# Side-chain swaps in a minibinder against an AsnC family regulator

The target was a bacterial AsnC family transcriptional regulator.

Target sequence: MNNIDTQILRVLNEPKFRARTIGGIAKELGITRRIIVHRLQRSKALNQQVKIYPFRSKTGDVMIISRERFDKTATIKERFVDAFATKRAEIK

Starting binder sequence: DDEKDADVKDALKKMEKLLKGEKNEIAKKFLREFMEGLKKASGDEEFVNFMMNYLKKMKAAGNDTPFARFVSAFLKGHPDFLTEDHKAFLQ

A model of the two together, with the target as the first chain:
Amino acid sequence: MNNIDTQILRVLNEPKFRARTIGGIAKELGITRRIIVHRLQRSKALNQQVKIYPFRSKTGDVMIISRERFDKTATIKERFVDAFATKRAEIK
Amino acid sequence: DDEKDADVKDALKKMEKLLKGEKNEIAKKFLREFMEGLKKASGDEEFVNFMMNYLKKMKAAGNDTPFARFVSAFLKGHPDFLTEDHKAFLQ
Repeated sequence: MNNIDTQILRVLNEPKFRARTIGGIAKELGITRRIIVHRLQRSKALNQQVKIYPFRSKTGDVMIISRERFDKTATIKERFVDAFATKRAEIK
Repeated sequence: DDEKDADVKDALKKMEKLLKGEKNEIAKKFLREFMEGLKKASGDEEFVNFMMNYLKKMKAAGNDTPFARFVSAFLKGHPDFLTEDHKAFLQ
């Protein structure tokens, strides 16, 4: 995992946000959305640590959550929606 | 909370397709009830009990659908959320 991947994980593990949009991560890190998308598409190590959150943002955007947080804290409803709904939109 | 509503809407759209394809009126009624419960249930205990109630109604009516099998398999895969009575029913 490179330095950008580590910073993405740090942002995703902040306690005040359960999950983040790509735009939210980019704003926090001061880098472009395109860089975040590239890392999510290319880094196998990062993708072992994060997942697409089963719920969308208010504006319908894809949200990302750390796998550790999801595994430790996801409600049964979140887990059901994750398992049932096929919402795997491409990360773009 | 709008985030949860947006994702539930996608799941509800998928269930609506199942509802339109369901010919058994009792199974159709129970699926509609499931869709309402998915919108309203907010706590883990409430949601588990809601899903268990759906499975109990389906079993009592002699109904066996792919969606009911999915719900059963989902609950079996999450034993930490289940009471011993839930586990006994699912076996």

All structures and binding outcomes here were computed rather than measured.

## 1. F81Y

Binder loop residue F81 packed against target I76 and R79. The predicted consequence of F81Y for complex formation was a gain, and the mutant became the parent sequence. Y81 kept the I76 contact and hydrogen-bonded to R79, probably through its added hydroxyl. Binder D1 also gained a salt bridge with target R20, which may have contributed.

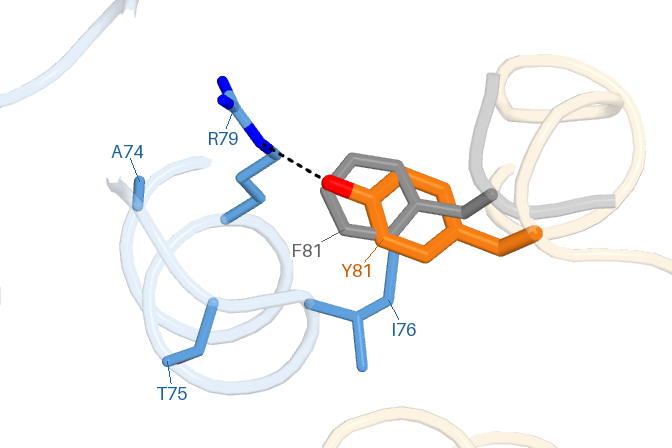
F81Y beside target I76 and R79, with the old side chain gray, the new one orange and target residues blue. Here and below, any dashes link polar atoms that lie close in one sampled model; the text follows the consensus of the predictions, so the two can differ.

## 2. A11R

A11, in binder helix 1, touched target V81 and F84. With A11R, the modelled hold on the target was looser. Arginine hydrogen-bonded to the backbone of target P54 but lost F84, suggesting that a long, charged side chain suited this hydrophobic spot poorly.

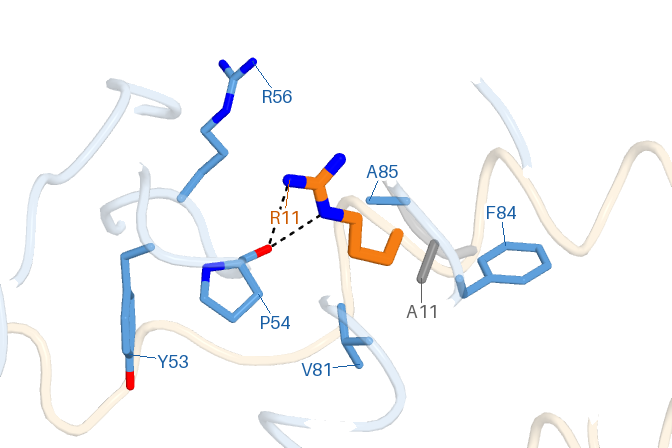
A11R with target P54, V81 and F84.

## 3. V8P

V8, in the binder's N-terminal loop, rested on target F55. The V8P mutant was predicted to bind more strongly than the parent sequence and replaced it. P8 touched both F55 and target V81, and the backbone of binder K40 gained a hydrogen bond to target K77. Proline may have stiffened the loop while preserving a nonpolar contact.

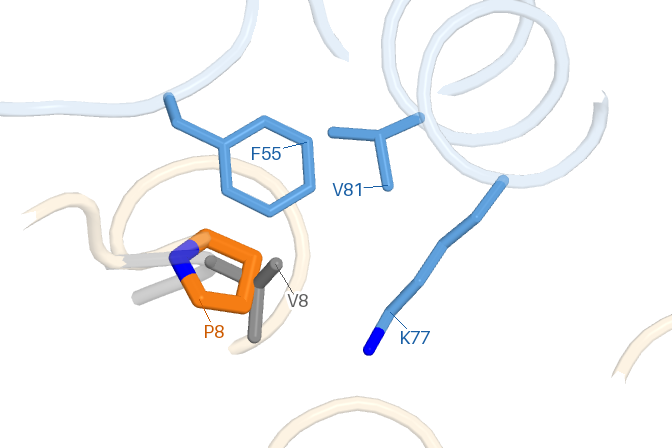
V8P with target F55, K77 and V81.

## 4. H78Y

Binder loop residue H78 lay against target I76. Relative to the parent sequence, H78Y appeared to leave predicted complex formation unaffected and was not kept. Tyrosine reached target R79 as well, but the extra packing apparently added little.

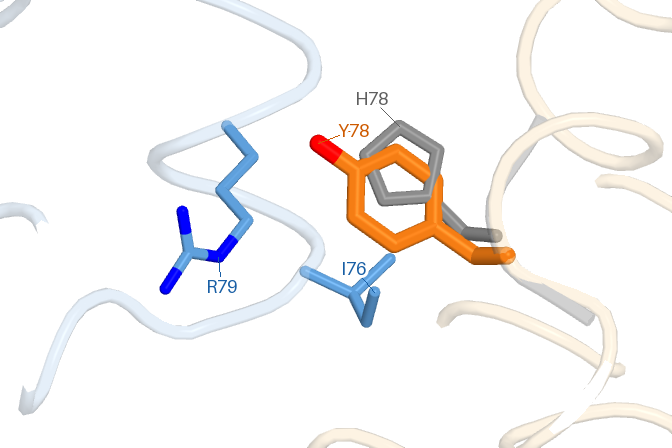
H78Y with target I76 and R79.

## 5. E3V, D7F and F74W

In the binder's N-terminal loop, E3 touched target R18 and lay near the like-charged target E78, while D7 shared a backbone hydrogen bond with target R56. F74, in helix 4, covered target I76, R79, F80 and A83. Together the swaps brought a predicted gain in complex formation, and all three entered the parent sequence.

V3 packed against target R18, A19 and Y53, while F7 and W74 kept their predecessors' contacts. Relief of charge repulsion or broader nonpolar packing could have helped, but no swap was tested alone.

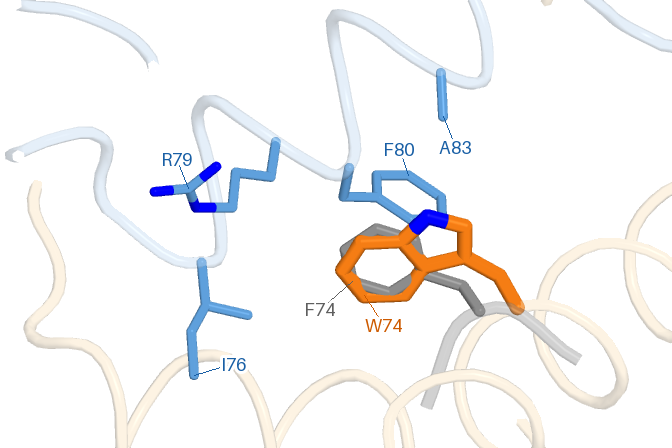
F74W with target I76, R79, F80 and A83.

## 6. D2Y, A6F and K14G

In the binder loop, D2 contacted target F17 and the R18 backbone, and A6 grazed target Y53, F55, R56 and M63. K14, in helix 1, leaned on target F84. The combined swaps loosened the predicted hold. Y2 had no lasting contact, G14 only brushed the target, and F6 met another patch, including target L40, V50 and I52. Binder D1 lost target R20 and its hydrogen bond to T21, so displacement of the loop was a plausible cause.

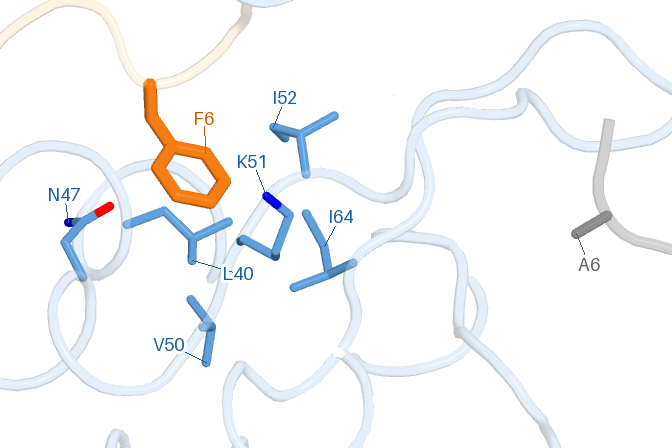
A6F with target L40, V50 and I52, the old binder superimposed on the new pose.

## 7. K14M, D44E and R69Y

Binder K14 touched target F84, whereas R69, in helix 4, had no stable partner. D44, in helix 3, packed against target T75 and I76 and hydrogen-bonded to the I76 backbone. This mutant was predicted to bind less strongly than the parent sequence. M14 added target R88 and Y69 stayed unengaged, while E44 lost T75 and the hydrogen bond. Glutamate may have been too long for that bond, although its effect was not isolated.

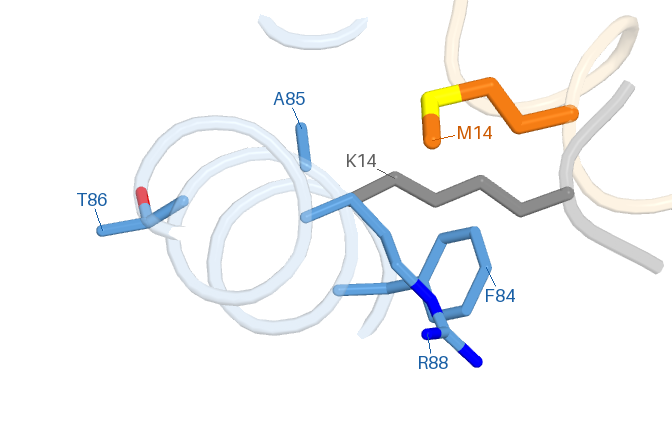
K14M with target F84 and R88.

## 8. D1E, F7I and L38S

Binder D1 formed a salt bridge with target R20 and a hydrogen bond with T21, and F7 paired with the target R56 backbone. L38, in helix 2, packed against target K77 and V81. In the model, these swaps strongly disfavored complex formation. E1 lost its partners, I7 merely skimmed target F55, and S38 kept only a backbone hydrogen bond to K77. Polar anchoring and nonpolar packing vanished together, and either loss could have mattered.

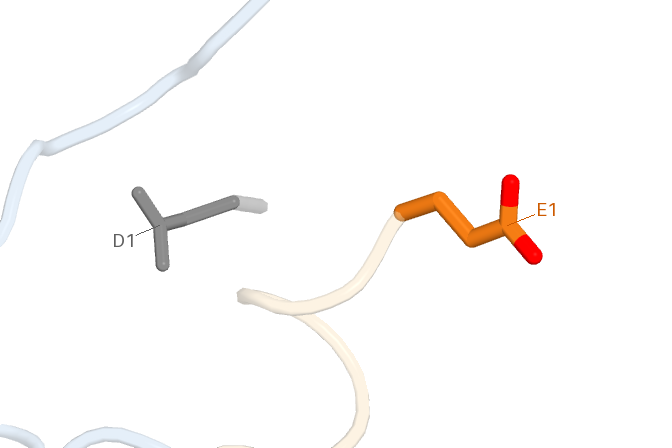
D1E, with the old binder superimposed on the new pose and no target residue near enough to draw.

## 9. S42D, M51I and Y81M

Binder loop residues S42 and Y81 grazed target K77 and packed against target I76, respectively, while M51 in helix 3 touched target F80. The computed consequence for complex formation was a loss. M81 retained I76, but D42 and I51 made no persistent contact. The shorter, branched isoleucine may have fallen short of F80, though the other swaps could share responsibility.

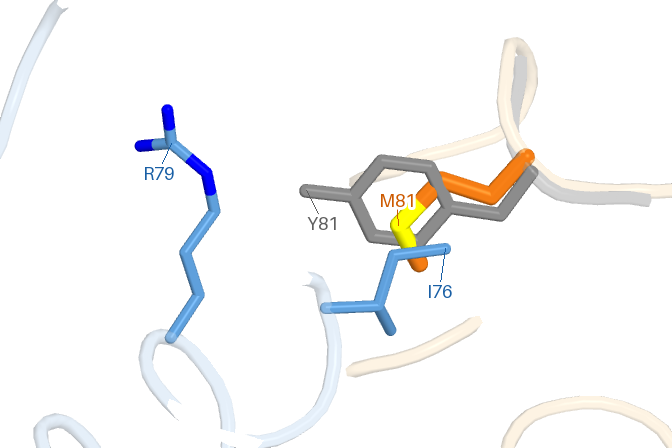
Y81M with target I76 and R79.

## 10. P8H

Binder P8 sat against target F55. With P8H, the predicted hold was much looser. Histidine made no steady contact, and binder D1 lost target T21. A compact, nonpolar residue seemed to position this loop better than a larger, polar one.

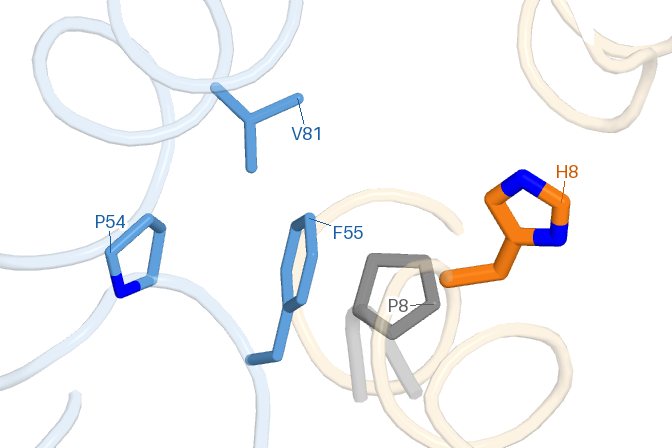
P8H with target P54, F55 and V81.

## 11. P66L

P66, in binder helix 4, had no regular contact with the target. The P66L mutant was predicted to bind far less strongly than the parent sequence. Leucine also made none, but neighboring F67 lost target F80 and binder R69 gained target F84. The effect was probably indirect, with proline helping to set the helix's position.

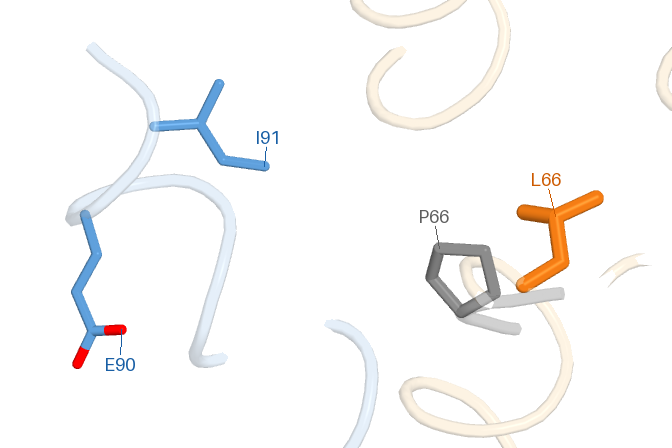
P66L with target E90 and I91.

## 12. M15W, L38N and F47Y

Binder M15, in helix 1, touched target F84, and L38 touched target K77 and V81. F47, in helix 3, packed against target I76, K77 and F80. The swaps were predicted to disfavor complex formation strongly. The binder shifted, and although W15 kept F84, N38 disengaged and Y47 lost F80. Added polarity at this hydrophobic surface was a possible cause, but the swaps could not be separated.

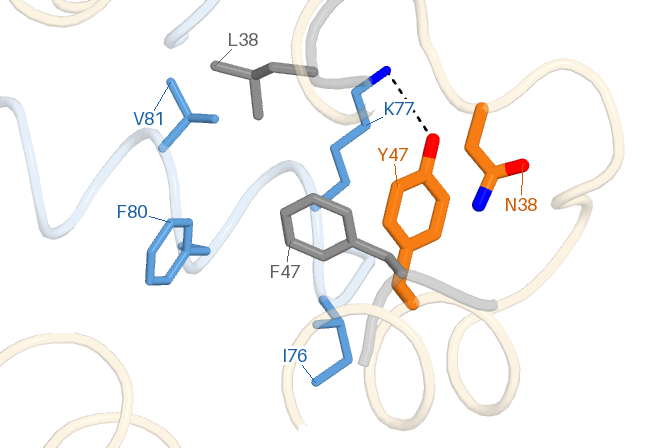
F47Y and L38N with target I76, K77, F80 and V81.

## 13. F47Q

In the parent sequence, binder F47 spanned target I76, K77 and F80. The predicted consequence of F47Q for complex formation was a large loss. Glutamine kept I76 and K77 and hydrogen-bonded to the K77 backbone, but lost F80, and the binder's N-terminal contacts rearranged. The new bond apparently could not replace aromatic packing.

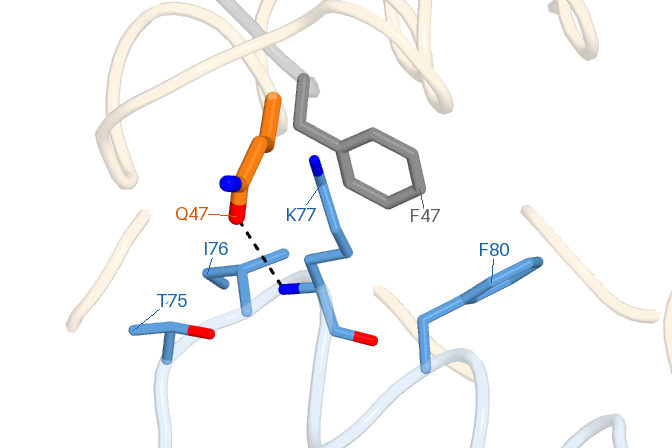
F47Q with target I76, K77 and F80.

## 14. A73S

A73, in binder helix 4, had no consistent target partner. With A73S, the modelled hold was neither tighter nor looser, and the swap was not kept. Serine likewise stayed unengaged, consistent with a small change outside the contact surface.

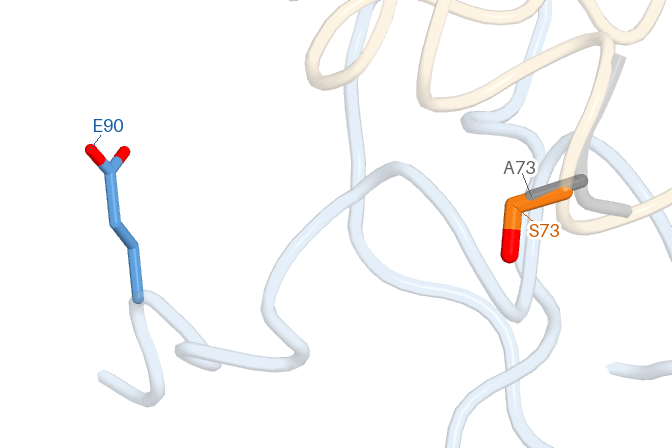
A73S with target E90.

## 15. F47L

This swap replaced the binder ring that met target I76, K77 and F80. The F47L mutant was predicted to bind far less strongly than the parent sequence. Leucine retained I76 and K77 but, like glutamine, lost F80. Hydrophobicity alone thus seemed insufficient without phenylalanine's reach and flat shape.

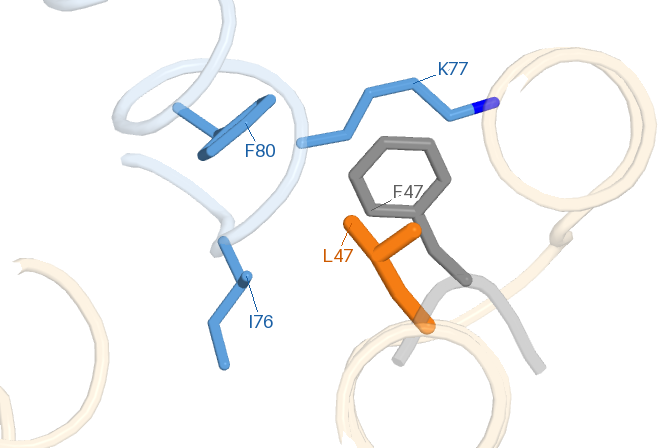
F47L with target I76, K77 and F80.

## 16. D2F, F47W and Y81T

Binder D2 contacted target F17 and R18, F47 met target I76, K77 and F80, and Y81 touched I76. Relative to the parent sequence, the swaps strongly disfavored predicted complex formation. W47 and T81 retained those contacts, but the pose changed, F2 moved to the patch around target L40, V50 and I52, and binder D1 lost target R20. Loop displacement or tryptophan's bulk could have been responsible.

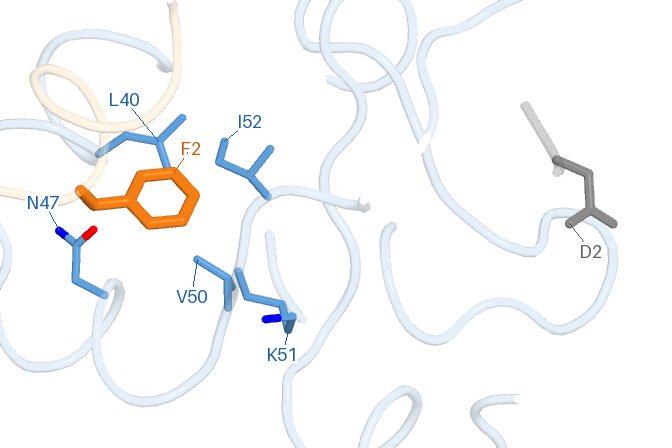
D2F with target L40, V50 and I52, the old binder superimposed on the new pose.

## 17. F7Y

Binder F7 engaged target R56 through a backbone hydrogen bond. F7Y made no appreciable difference to predicted complex formation and was not carried forward. Tyrosine preserved the bond and added packing against target S57 and K58, suggesting that either ring supported the backbone pairing.

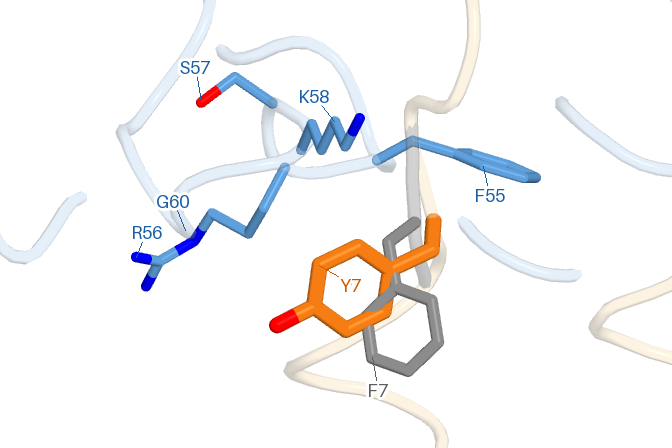
F7Y with target R56, S57 and K58.

## 18. D1I

Binder D1 held target R20 by a salt bridge and T21 by a hydrogen bond. With D1I, the predicted hold was looser. The binder moved, I1 settled against target N47, and binder V3 lost target R18 and Y53. Removing the carboxylate probably released an anchor for the N-terminus.

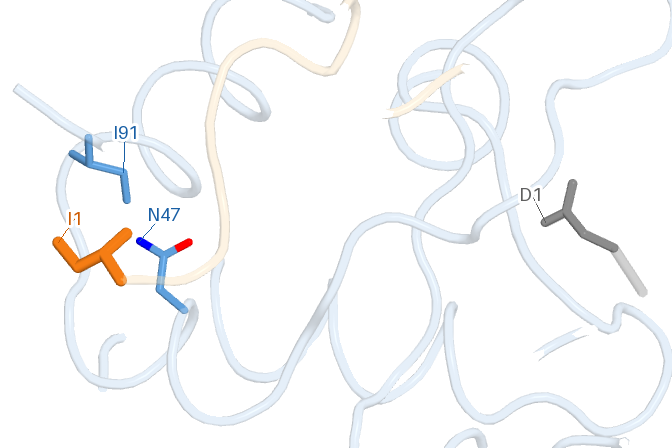
D1I with target N47 and I91, the old binder superimposed on the new pose.

## Final design and target preferences

The best design combined E3V, D7F, V8P, F74W and F81Y. It was predicted to bind far better than the starting sequence, with a confidently modelled interface.

Final binder sequence: DDVKDAFPKDALKKMEKLLKGEKNEIAKKFLREFMEGLKKASGDEEFVNFMMNYLKKMKAAGNDTPFARFVSAWLKGHPDYLTEDHKAFLQ

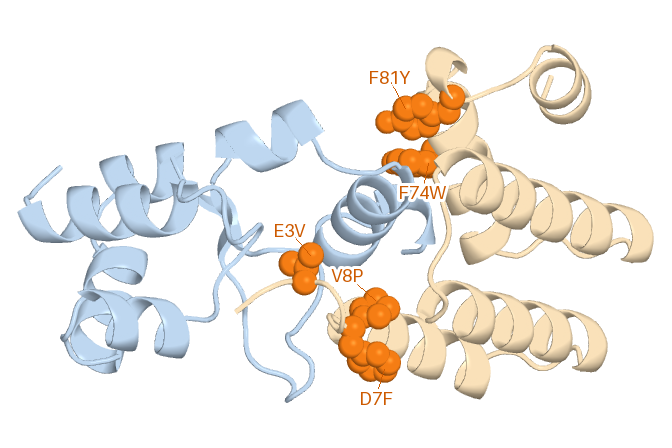
The final complex, with the target pale blue, the binder pale orange and side chains differing from the start as orange spheres.

The predictions favored a nonpolar, largely aromatic surface against target I76, F80, A83 and F84. Binder F34, F47, M51, F67, F70, V71 and W74 enclosed F80, with phenylalanine at 47 the best-supported requirement. Small A11 suited F84, and Y81 suited the edge near target I76 and R79. Binder L38 packed against target K77 and V81, and D44 bonded to the I76 backbone, though both were changed only alongside other swaps.

In the binder's N-terminal loop, the models favored aspartate at 1 for target R20 and T21, and proline at 8 against target F55. They also accommodated valine at 3 and either phenylalanine or tyrosine at 7. They argued against replacing binder F47 or P66, placing arginine at 11 or histidine at 8, and, less certainly, introducing aromatics at 2 or 6. Extra contacts alone, as with H78Y and F7Y, brought no predicted benefit.